# Substitutions in a minibinder against a TPM domain

The target was a TPM domain-containing protein from the Bacteroidota/Chlorobiota group. Its site comprised a helical face with flanking loops, an exposed strand edge and a neighbouring hydrophobic patch.

Target sequence: MLPKNYLSKYLSESDLNEIGNVISDVENHTSGELRLCIKVRRDILENRLSVRELAMNEFYSLKMDETKDKTGVLIFILFEERKFEIIADEGINSKIQDFVWNNLINESVSYFRNEKYKEGLIFIIREIGKILISEFPPREDDKNELSDDVIVK

The 63-residue binder met this site with two helices and a short C-terminal strand.

Starting sequence: SREERKERILSAIETGIIAYAIIWAYGIEEGTPAYEALDRLIEEAERIIDELAKARGAVTVEW

Structure prediction before any mutation:
């Protein structure tokens, strides 16, 4: 896959590989599913959609709603507009307390404002990962699951 | 219902995309009644999605 020139302003190919490895590591210890969808710039016909609408469209396109225990989590980031969305399905969301969301938001914003994009994304992934690992341990049939964990749009 | 909520979200997203595609494709000028009708449809679609997404754990963050 050829990286987009605009994406390298935010994340190198090495950064993407590192992030993917962290997602894989989390997924090896849980039955939950975690995806990162990266978009630098919205498409022309998406001009009037909110970032939430963009993220929800990807959530369903990636079939994140089709997990057995409703444990799909999508992190969607739109770099040019400096916005991100986290969509946690009902199973995992019921396990995430308000203070966890607040800490996740505050710390990730701090990373992103300092242009530490890889570090901020890995922080988000690991914090959600802790909950996924603790609340939704792997099932035997999950050992053969294969997926694209980082999607660049 | 979970499936009903999914269908409403996807329908609202499609409505917003189509409404803007019409504005863009036909060059509908801001300030005209046609524009205002399409604009209201786009805004209502977003409102519906915000309501339905908040019920499930969607969080928007800006830095």
């Amino acid at each position: 896959m050829l990286p987009k020139n605009y994406l390298s302003k935010y994340l190198s190919e090495s950064d993407l590989n590192e992030i993917g490895n962290v997602i894989s590591d989390v997924e090896n210890h849980t039955s939950g599913e975690l995806r990162l969808c990266i978009k630098v710039r919205r498409d022309i016909l998406e001009n009037r959609l909110s970032v939430r609408e963009l993220a929800m469209n990807e959530f369903y396109s990636l079939k994140m709603d089709e997990t057995k225990d409703k444990t799909g989590v999508l992190i969607f980031i739109l770099f040019e507009e400096r916005k991100f969305e986290i969509i946690a399905d009902e199973g995992i969301n019921s396990k995430i307390q308000d203070f966890v969301w607040n800490n996740l938001i505050n710390e990730s914003v701090s990373y992103f404002r300092n242009e530490k994009y890889k570090e901020g994304l890995i922080f988000i992934i690991r914090e959600i990962g802790k909950i996924l690992i603790s609340e939704f341990p792997p099932r035997e049939d999950d050992k053969n699951e294969l997926s694209d964990d980082v999607i660049v749009k | 219902s979970r499936e009903e909520r999914k269908e409403r979200i996807l329908s609202a997203i499609e409505t917003g995309i189509i409404a803007y595609a019409i504005i863009w494709a036909y060059g509908i000028e801001e300030g005209t009644p046609a524009y205002e009708a399409l604009d209201r449809l786009i805004e209502e679609a977003e409102r519906i999605i915000d309501e339905l997404a908040k019920a499930r754990g969607a969080v928007t963050v800006e830095w």

All structures were computed rather than measured, so every effect on binding is a prediction. Each mutant was built on and compared with the working design, the best so far, and only improvements were carried forward.

## 1. p.Ile49Gln/p.Glu62Gln

Ile49, on the binder's second helix, lay against target Arg52 and Glu53, while Glu62, on its strand, touched target Lys83. Where both substitutions were made, predicted affinity climbed, and this mutant became the working design. The glutamines retained the Glu53 and Lys83 contacts but not Arg52. These local changes did not explain the gain.

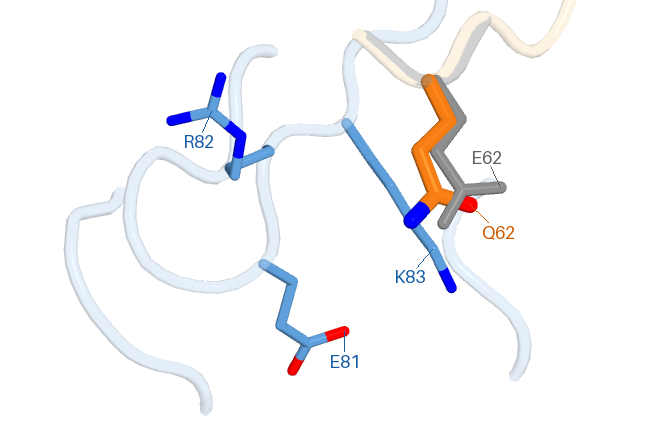
Binder p.Glu62Gln, with the old side chain gray, the new one orange, and target Glu81, Arg82 and Lys83 blue. Dashes in these pictures mark polar contacts in a single prediction; the description keeps to bonds found in a majority of the models.

## 2. p.Ile42Thr

Ile42, on the binder's second helix, rested against target Arg48. With threonine there, the modelled hold on the target loosened sharply. Thr42 still reached Arg48, but binder Ala21 and Trp24 lost target Leu45. A larger nonpolar side chain may seat the helices better against this target loop.

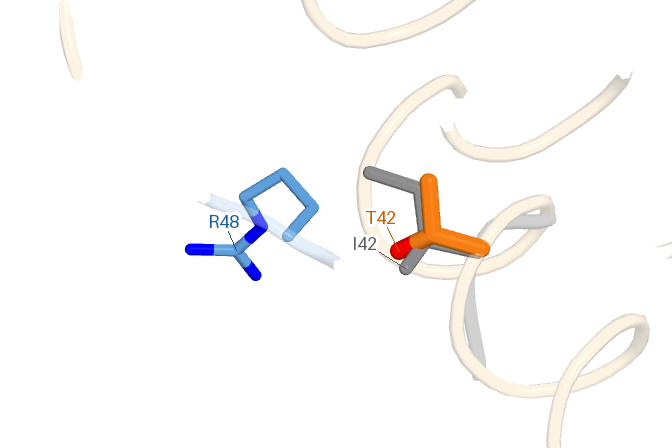
Binder p.Ile42Thr beside target Arg48.

## 3. p.Trp63Gln

The binder's terminal Trp63 nestled among target residues including Phe79, Phe84, Phe112 and Tyr117, and its backbone hydrogen-bonded to Arg82. The substitution was expected to weaken the complex greatly. Gln63 merely leaned on Arg82, probably being too small and polar to fill the aromatic pocket.

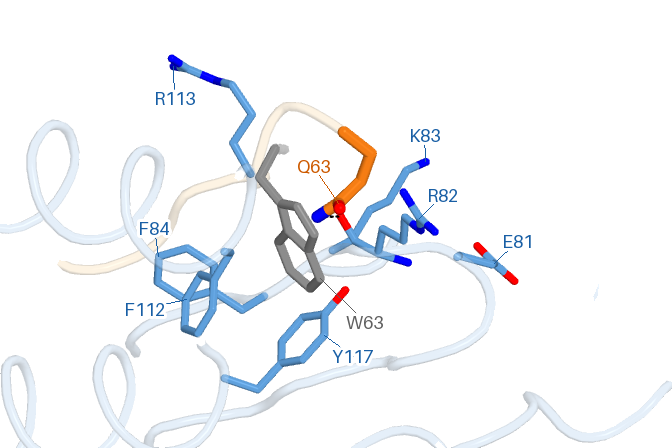
Binder p.Trp63Gln with target Arg82, Phe84, Phe112 and Tyr117.

## 4. p.Ile13Asn/p.Ile17Tyr

On the binder's first helix, both isoleucines touched target Leu49, and Ile13 also met Glu53, Met56 and Asn57. For this binder, the pair severely hindered predicted binding. Asn13 kept only Asn57, adding a hydrogen bond, while Tyr17 shifted to target Leu45. Lost hydrophobic packing likely outweighed the new bond.

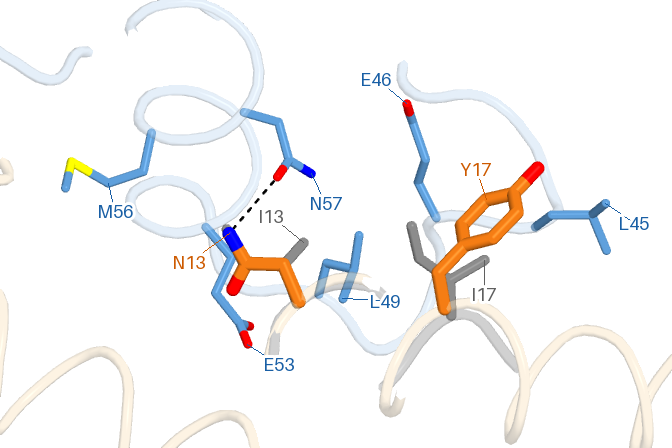
Binder p.Ile13Asn/p.Ile17Tyr facing target Leu45, Leu49, Met56 and Asn57.

## 5. p.Val59Trp

Val59, on the binder's strand, paired with the backbone of target Ile86 and packed against Ile86, Trp101 and Ile105. Introduced here, tryptophan was a setback for computed binding. It kept the pairing but lost Ile105, suggesting that the bulky ring fitted less well.

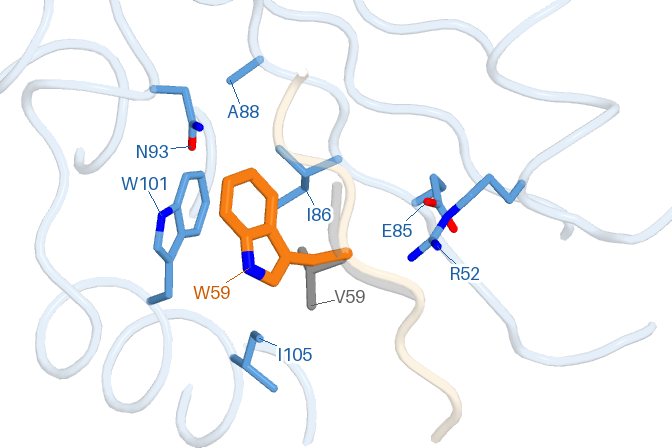
Binder p.Val59Trp near target Ile86, Trp101 and Ile105.

## 6. p.Asp39Arg/p.Arg56Lys

Asp39, on the binder's second helix, formed a salt bridge with target Arg48. Arg56, in the loop before the binder's strand, bridged to target Asp89 and touched Phe59 and Tyr60. Where both were replaced, predicted affinity fell steeply. Lys56 preserved most contacts, whereas Arg39 lost its bridge and put like charges together, a plausible though unisolated cause.

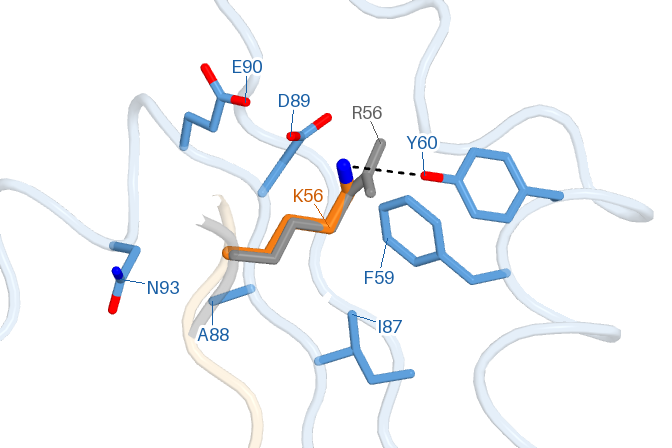
Binder p.Arg56Lys with target Phe59, Tyr60 and Asp89.

## 7. p.Arg2Glu/p.Ala53Phe

Arg2, on the binder's first helix, made salt bridges to target Asp89 and Glu90; Ala53, on its second, only grazed target Met56. With these substitutions, the modelled hold loosened. Phe53 reached target Met56, Tyr60 and Ile87, but Glu2 lost both bridges. Placing an acid by this acidic patch may have cost more than the ring repaid.

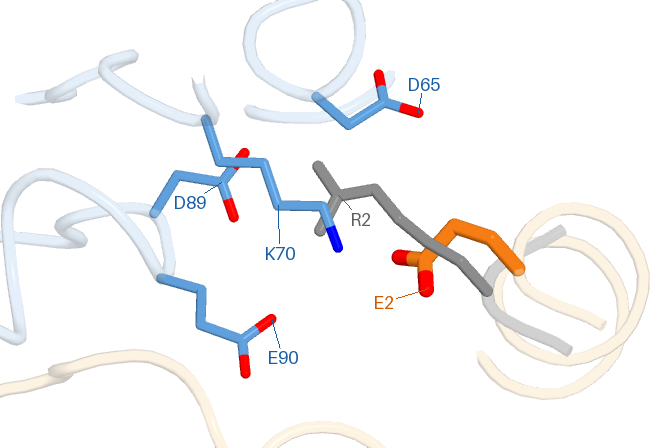
Binder p.Arg2Glu near target Asp65, Lys70, Asp89 and Glu90.

## 8. p.Val59Ala/p.Thr60Asn

On the binder's strand, Val59 contacted target Ile86, Trp101 and Ile105, and Thr60 hydrogen-bonded to target Arg52 and Glu85. The pair was expected to weaken the complex. Ala59 touched only Arg52, Asn60 bonded to Glu85 through its backbone, and binder Ala58 took over the pairing with Ile86. The strand had apparently slipped in register.

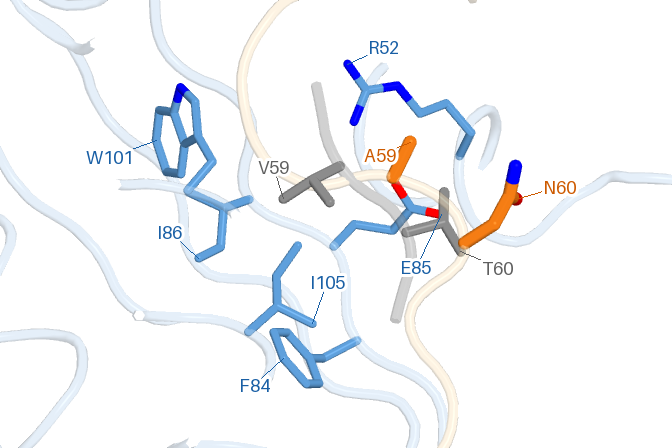
Binder p.Val59Ala/p.Thr60Asn alongside target Arg52, Glu85 and Ile86.

## 9. p.Ala45Tyr/p.Gln62Asp

Ala45, on the binder's second helix, scarcely reached target Glu53, and binder Gln62 lay against target Lys83. Introduced together, the substitutions were a major setback for predicted binding. Tyr45 engaged target Leu49 and Asn57, and Asp62 bridged to Lys83, yet binder Arg2 lost target Asp65 and Lys70. The tyrosine's bulk perhaps displaced the helices.

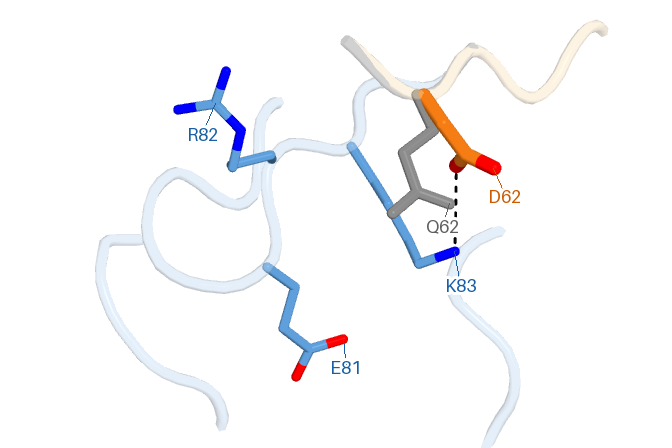
Binder p.Gln62Asp beside target Glu81, Arg82 and Lys83.

## 10. p.Ala58Tyr

Ala58, on the binder's strand, touched target Arg52 and hydrogen-bonded to it through the backbone. For this binder, tyrosine hindered modelled binding. The ring added packing with target Met56 and Ile87, but the hydrogen bond disappeared, possibly because the ring crowded Arg52.

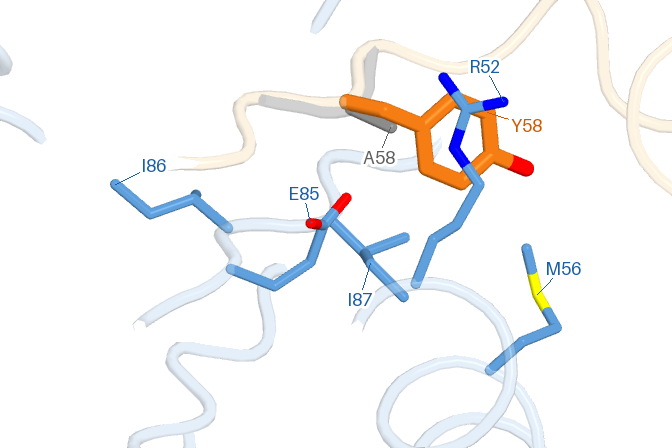
Binder p.Ala58Tyr with target Arg52, Met56 and Ile87.

## 11. p.Ile42Ser/p.Arg56Lys

Binder Ile42 contacted target Arg48, and binder Arg56 met target Phe59, Tyr60 and Asp89. Where both substitutions were made, predicted affinity dropped. Lys56 kept the salt bridge, while Ser42 nearly lost Arg48, again suggesting a need for nonpolar bulk there. The contacts did not explain why threonine alone had cost more.

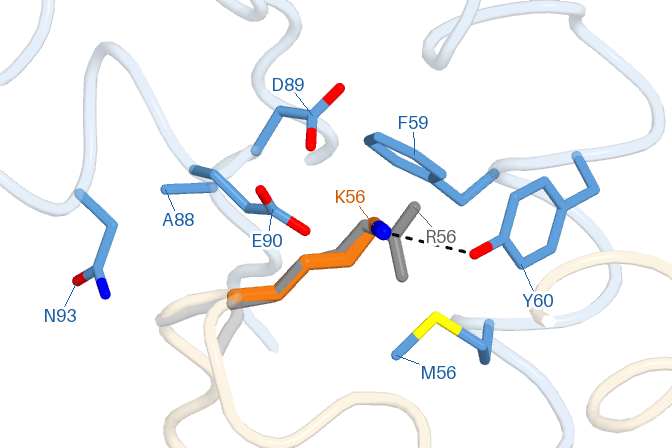
Binder p.Arg56Lys near target Met56, Phe59, Tyr60 and Asp89.

## 12. p.Gln49Val

Binder Gln49 rested on target Glu53. With valine there, the computed hold tightened, and this mutant became the working design. Val49 kept that contact, while binder Arg5 regained a salt bridge to target Glu90 and binder Ile9 again met target Met56. The compact side chain may have let the helices settle better.

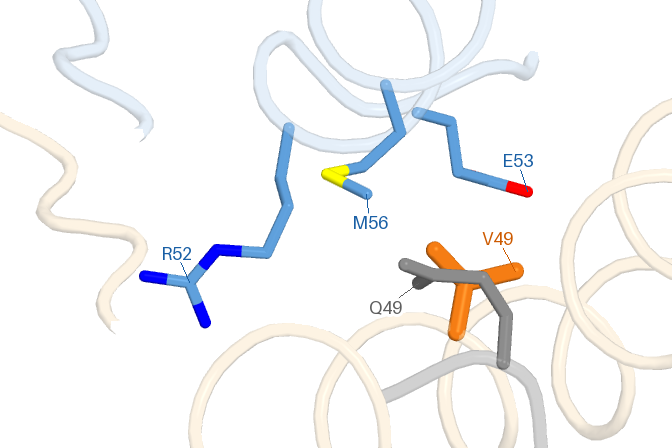
Binder p.Gln49Val facing target Arg52, Glu53 and Met56.

## 13. p.Leu10Gln/p.Gly16Tyr

On the binder's first helix, Leu10 lay against target Tyr60, and Gly16 just brushed target Leu49. These substitutions were expected to weaken the complex markedly. Tyr16 hydrogen-bonded to target Asn47 and Arg48, but Gln10 largely left Tyr60, and binder Arg2 lost its bridge to target Asp89. Lost packing, added bulk or both may have shifted the helix.

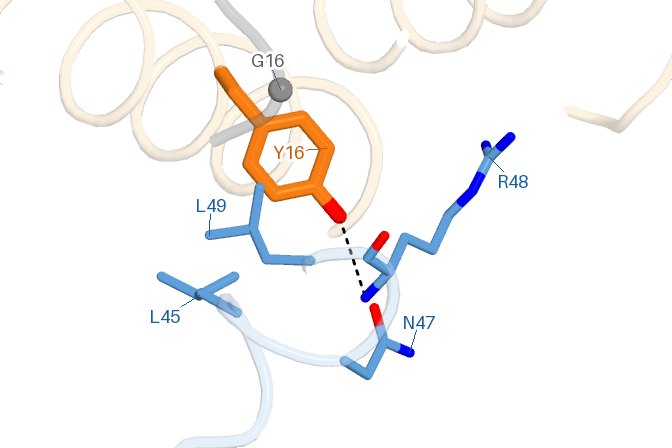
Binder p.Gly16Tyr beside target Asn47, Arg48 and Leu49.

## 14. p.Ala58Glu/p.Val59Leu

Binder Ala58 touched target Arg52, while binder Val59 engaged target Glu85, Ile86, Trp101 and Ile105. For this binder, the pair was predicted to be roughly binding-neutral. Glu58 kept the backbone hydrogen bond to Arg52, but Leu59 gave up valine's contacts. New polar links, including binder Lys6 to target Glu66, perhaps compensated.

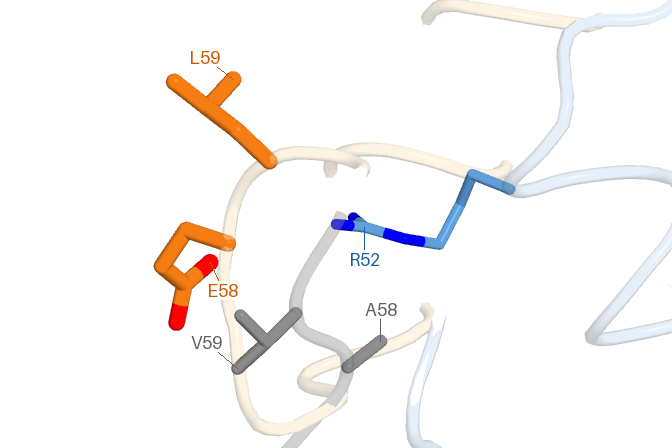
Binder p.Ala58Glu/p.Val59Leu near target Arg52, with the old binder laid onto the new pose.

## 15. p.Arg56Tyr/p.Gln62Glu

Binder Arg56 now bridged to target Asp89 and made a backbone hydrogen bond to Asn93; binder Gln62 touched target Lys83. Introduced together, the substitutions improved predicted binding and entered the working design. Tyr56 spread across target Met56, Phe59, Ile87, Ala88 and Asp89 and hydrogen-bonded to Tyr60, while Glu62 stayed on Lys83. The ring's packing plausibly helped, although neither substitution was tested alone.

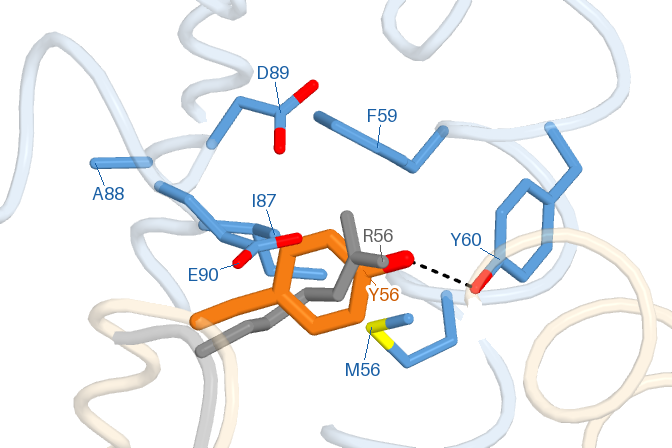
Binder p.Arg56Tyr among target Met56, Phe59, Tyr60, Ile87 and Asp89.

## 16. p.Tyr35Arg/p.Glu62Lys

Tyr35, on the binder's second helix, skimmed target Arg48, and binder Glu62 touched target Lys83. Where both were replaced, predicted affinity was essentially preserved. Arg35 sat near Arg48 and Lys62 still met Lys83, so solvent may have screened these like charges.

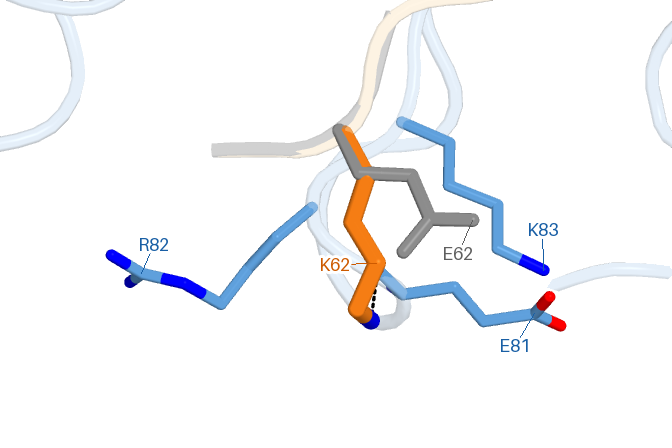
Binder p.Glu62Lys with target Glu81, Arg82 and Lys83.

## 17. p.Ala25Glu

Ala25, on the binder's first helix, had no lasting contact with the target. With glutamate there, the modelled hold was about the same. Glu25 found no partner either and presumably faced solvent.

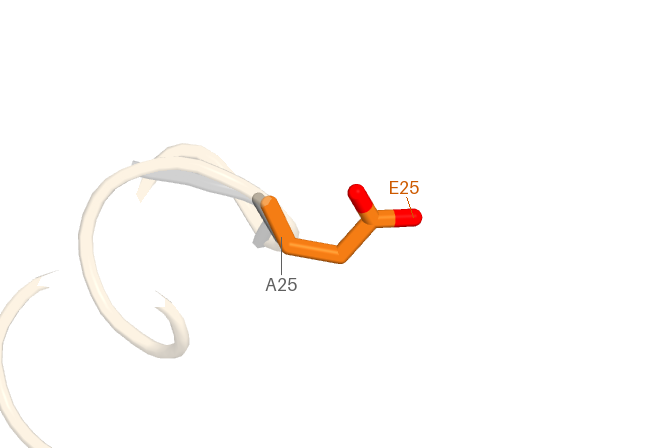
Binder p.Ala25Glu, with no target residue close enough to draw.

## 18. p.Tyr35Leu

Binder Tyr35 made only glancing contact with target Arg48. Leucine was expected to leave the complex largely unchanged. It made no persistent target contact, consistent with a peripheral position.

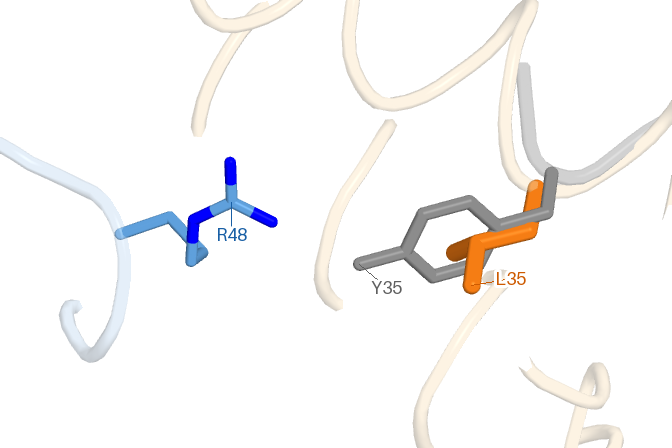
Binder p.Tyr35Leu near target Arg48.

## What the target wants from a binder

The best design was mutant 15, predicted to bind far better than the start. Since position 62 had returned to glutamate, its net change was p.Ile49Val/p.Arg56Tyr.

Final sequence: SREERKERILSAIETGIIAYAIIWAYGIEEGTPAYEALDRLIEEAERIVDELAKAYGAVTVEW

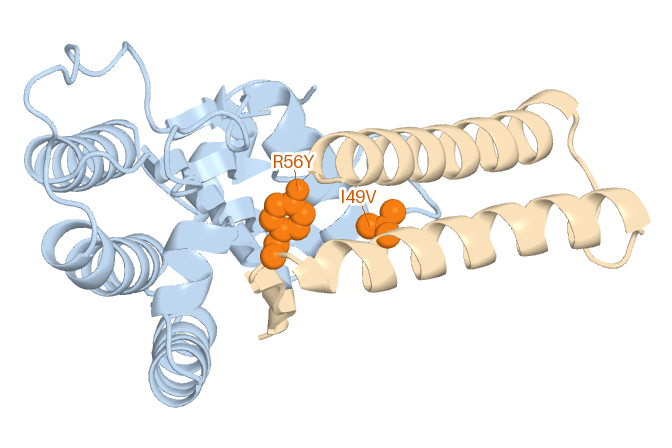
The final complex, with the target pale blue, the binder pale orange and side chains that differ from the start as orange spheres.

The predictions favored a binder strand paired with the target's strand edge and ending in Trp63, which filled the aromatic pocket. On the binder's helices, they favored nonpolar Ile42 against target Arg48 and compact Val49 against target Glu53. Evidence from paired substitutions also supported aromatic Tyr56 in the binder's loop, aliphatic Leu10, Ile13 and Ile17 along its first helix, and complementary charges, with binder Arg2 by target Asp89 and Glu90 and binder Asp39 by target Arg48.

Binder positions 25 and 35 appeared tolerant, and position 62 showed no clear charge preference. The models argued against polar replacements for the hydrophobic anchors, large rings at binder positions 58 and 59 and, less directly, rings at 16 and 45 or charge reversals at 2 and 39. New contacts often failed to improve predicted binding when established ones were lost along the way.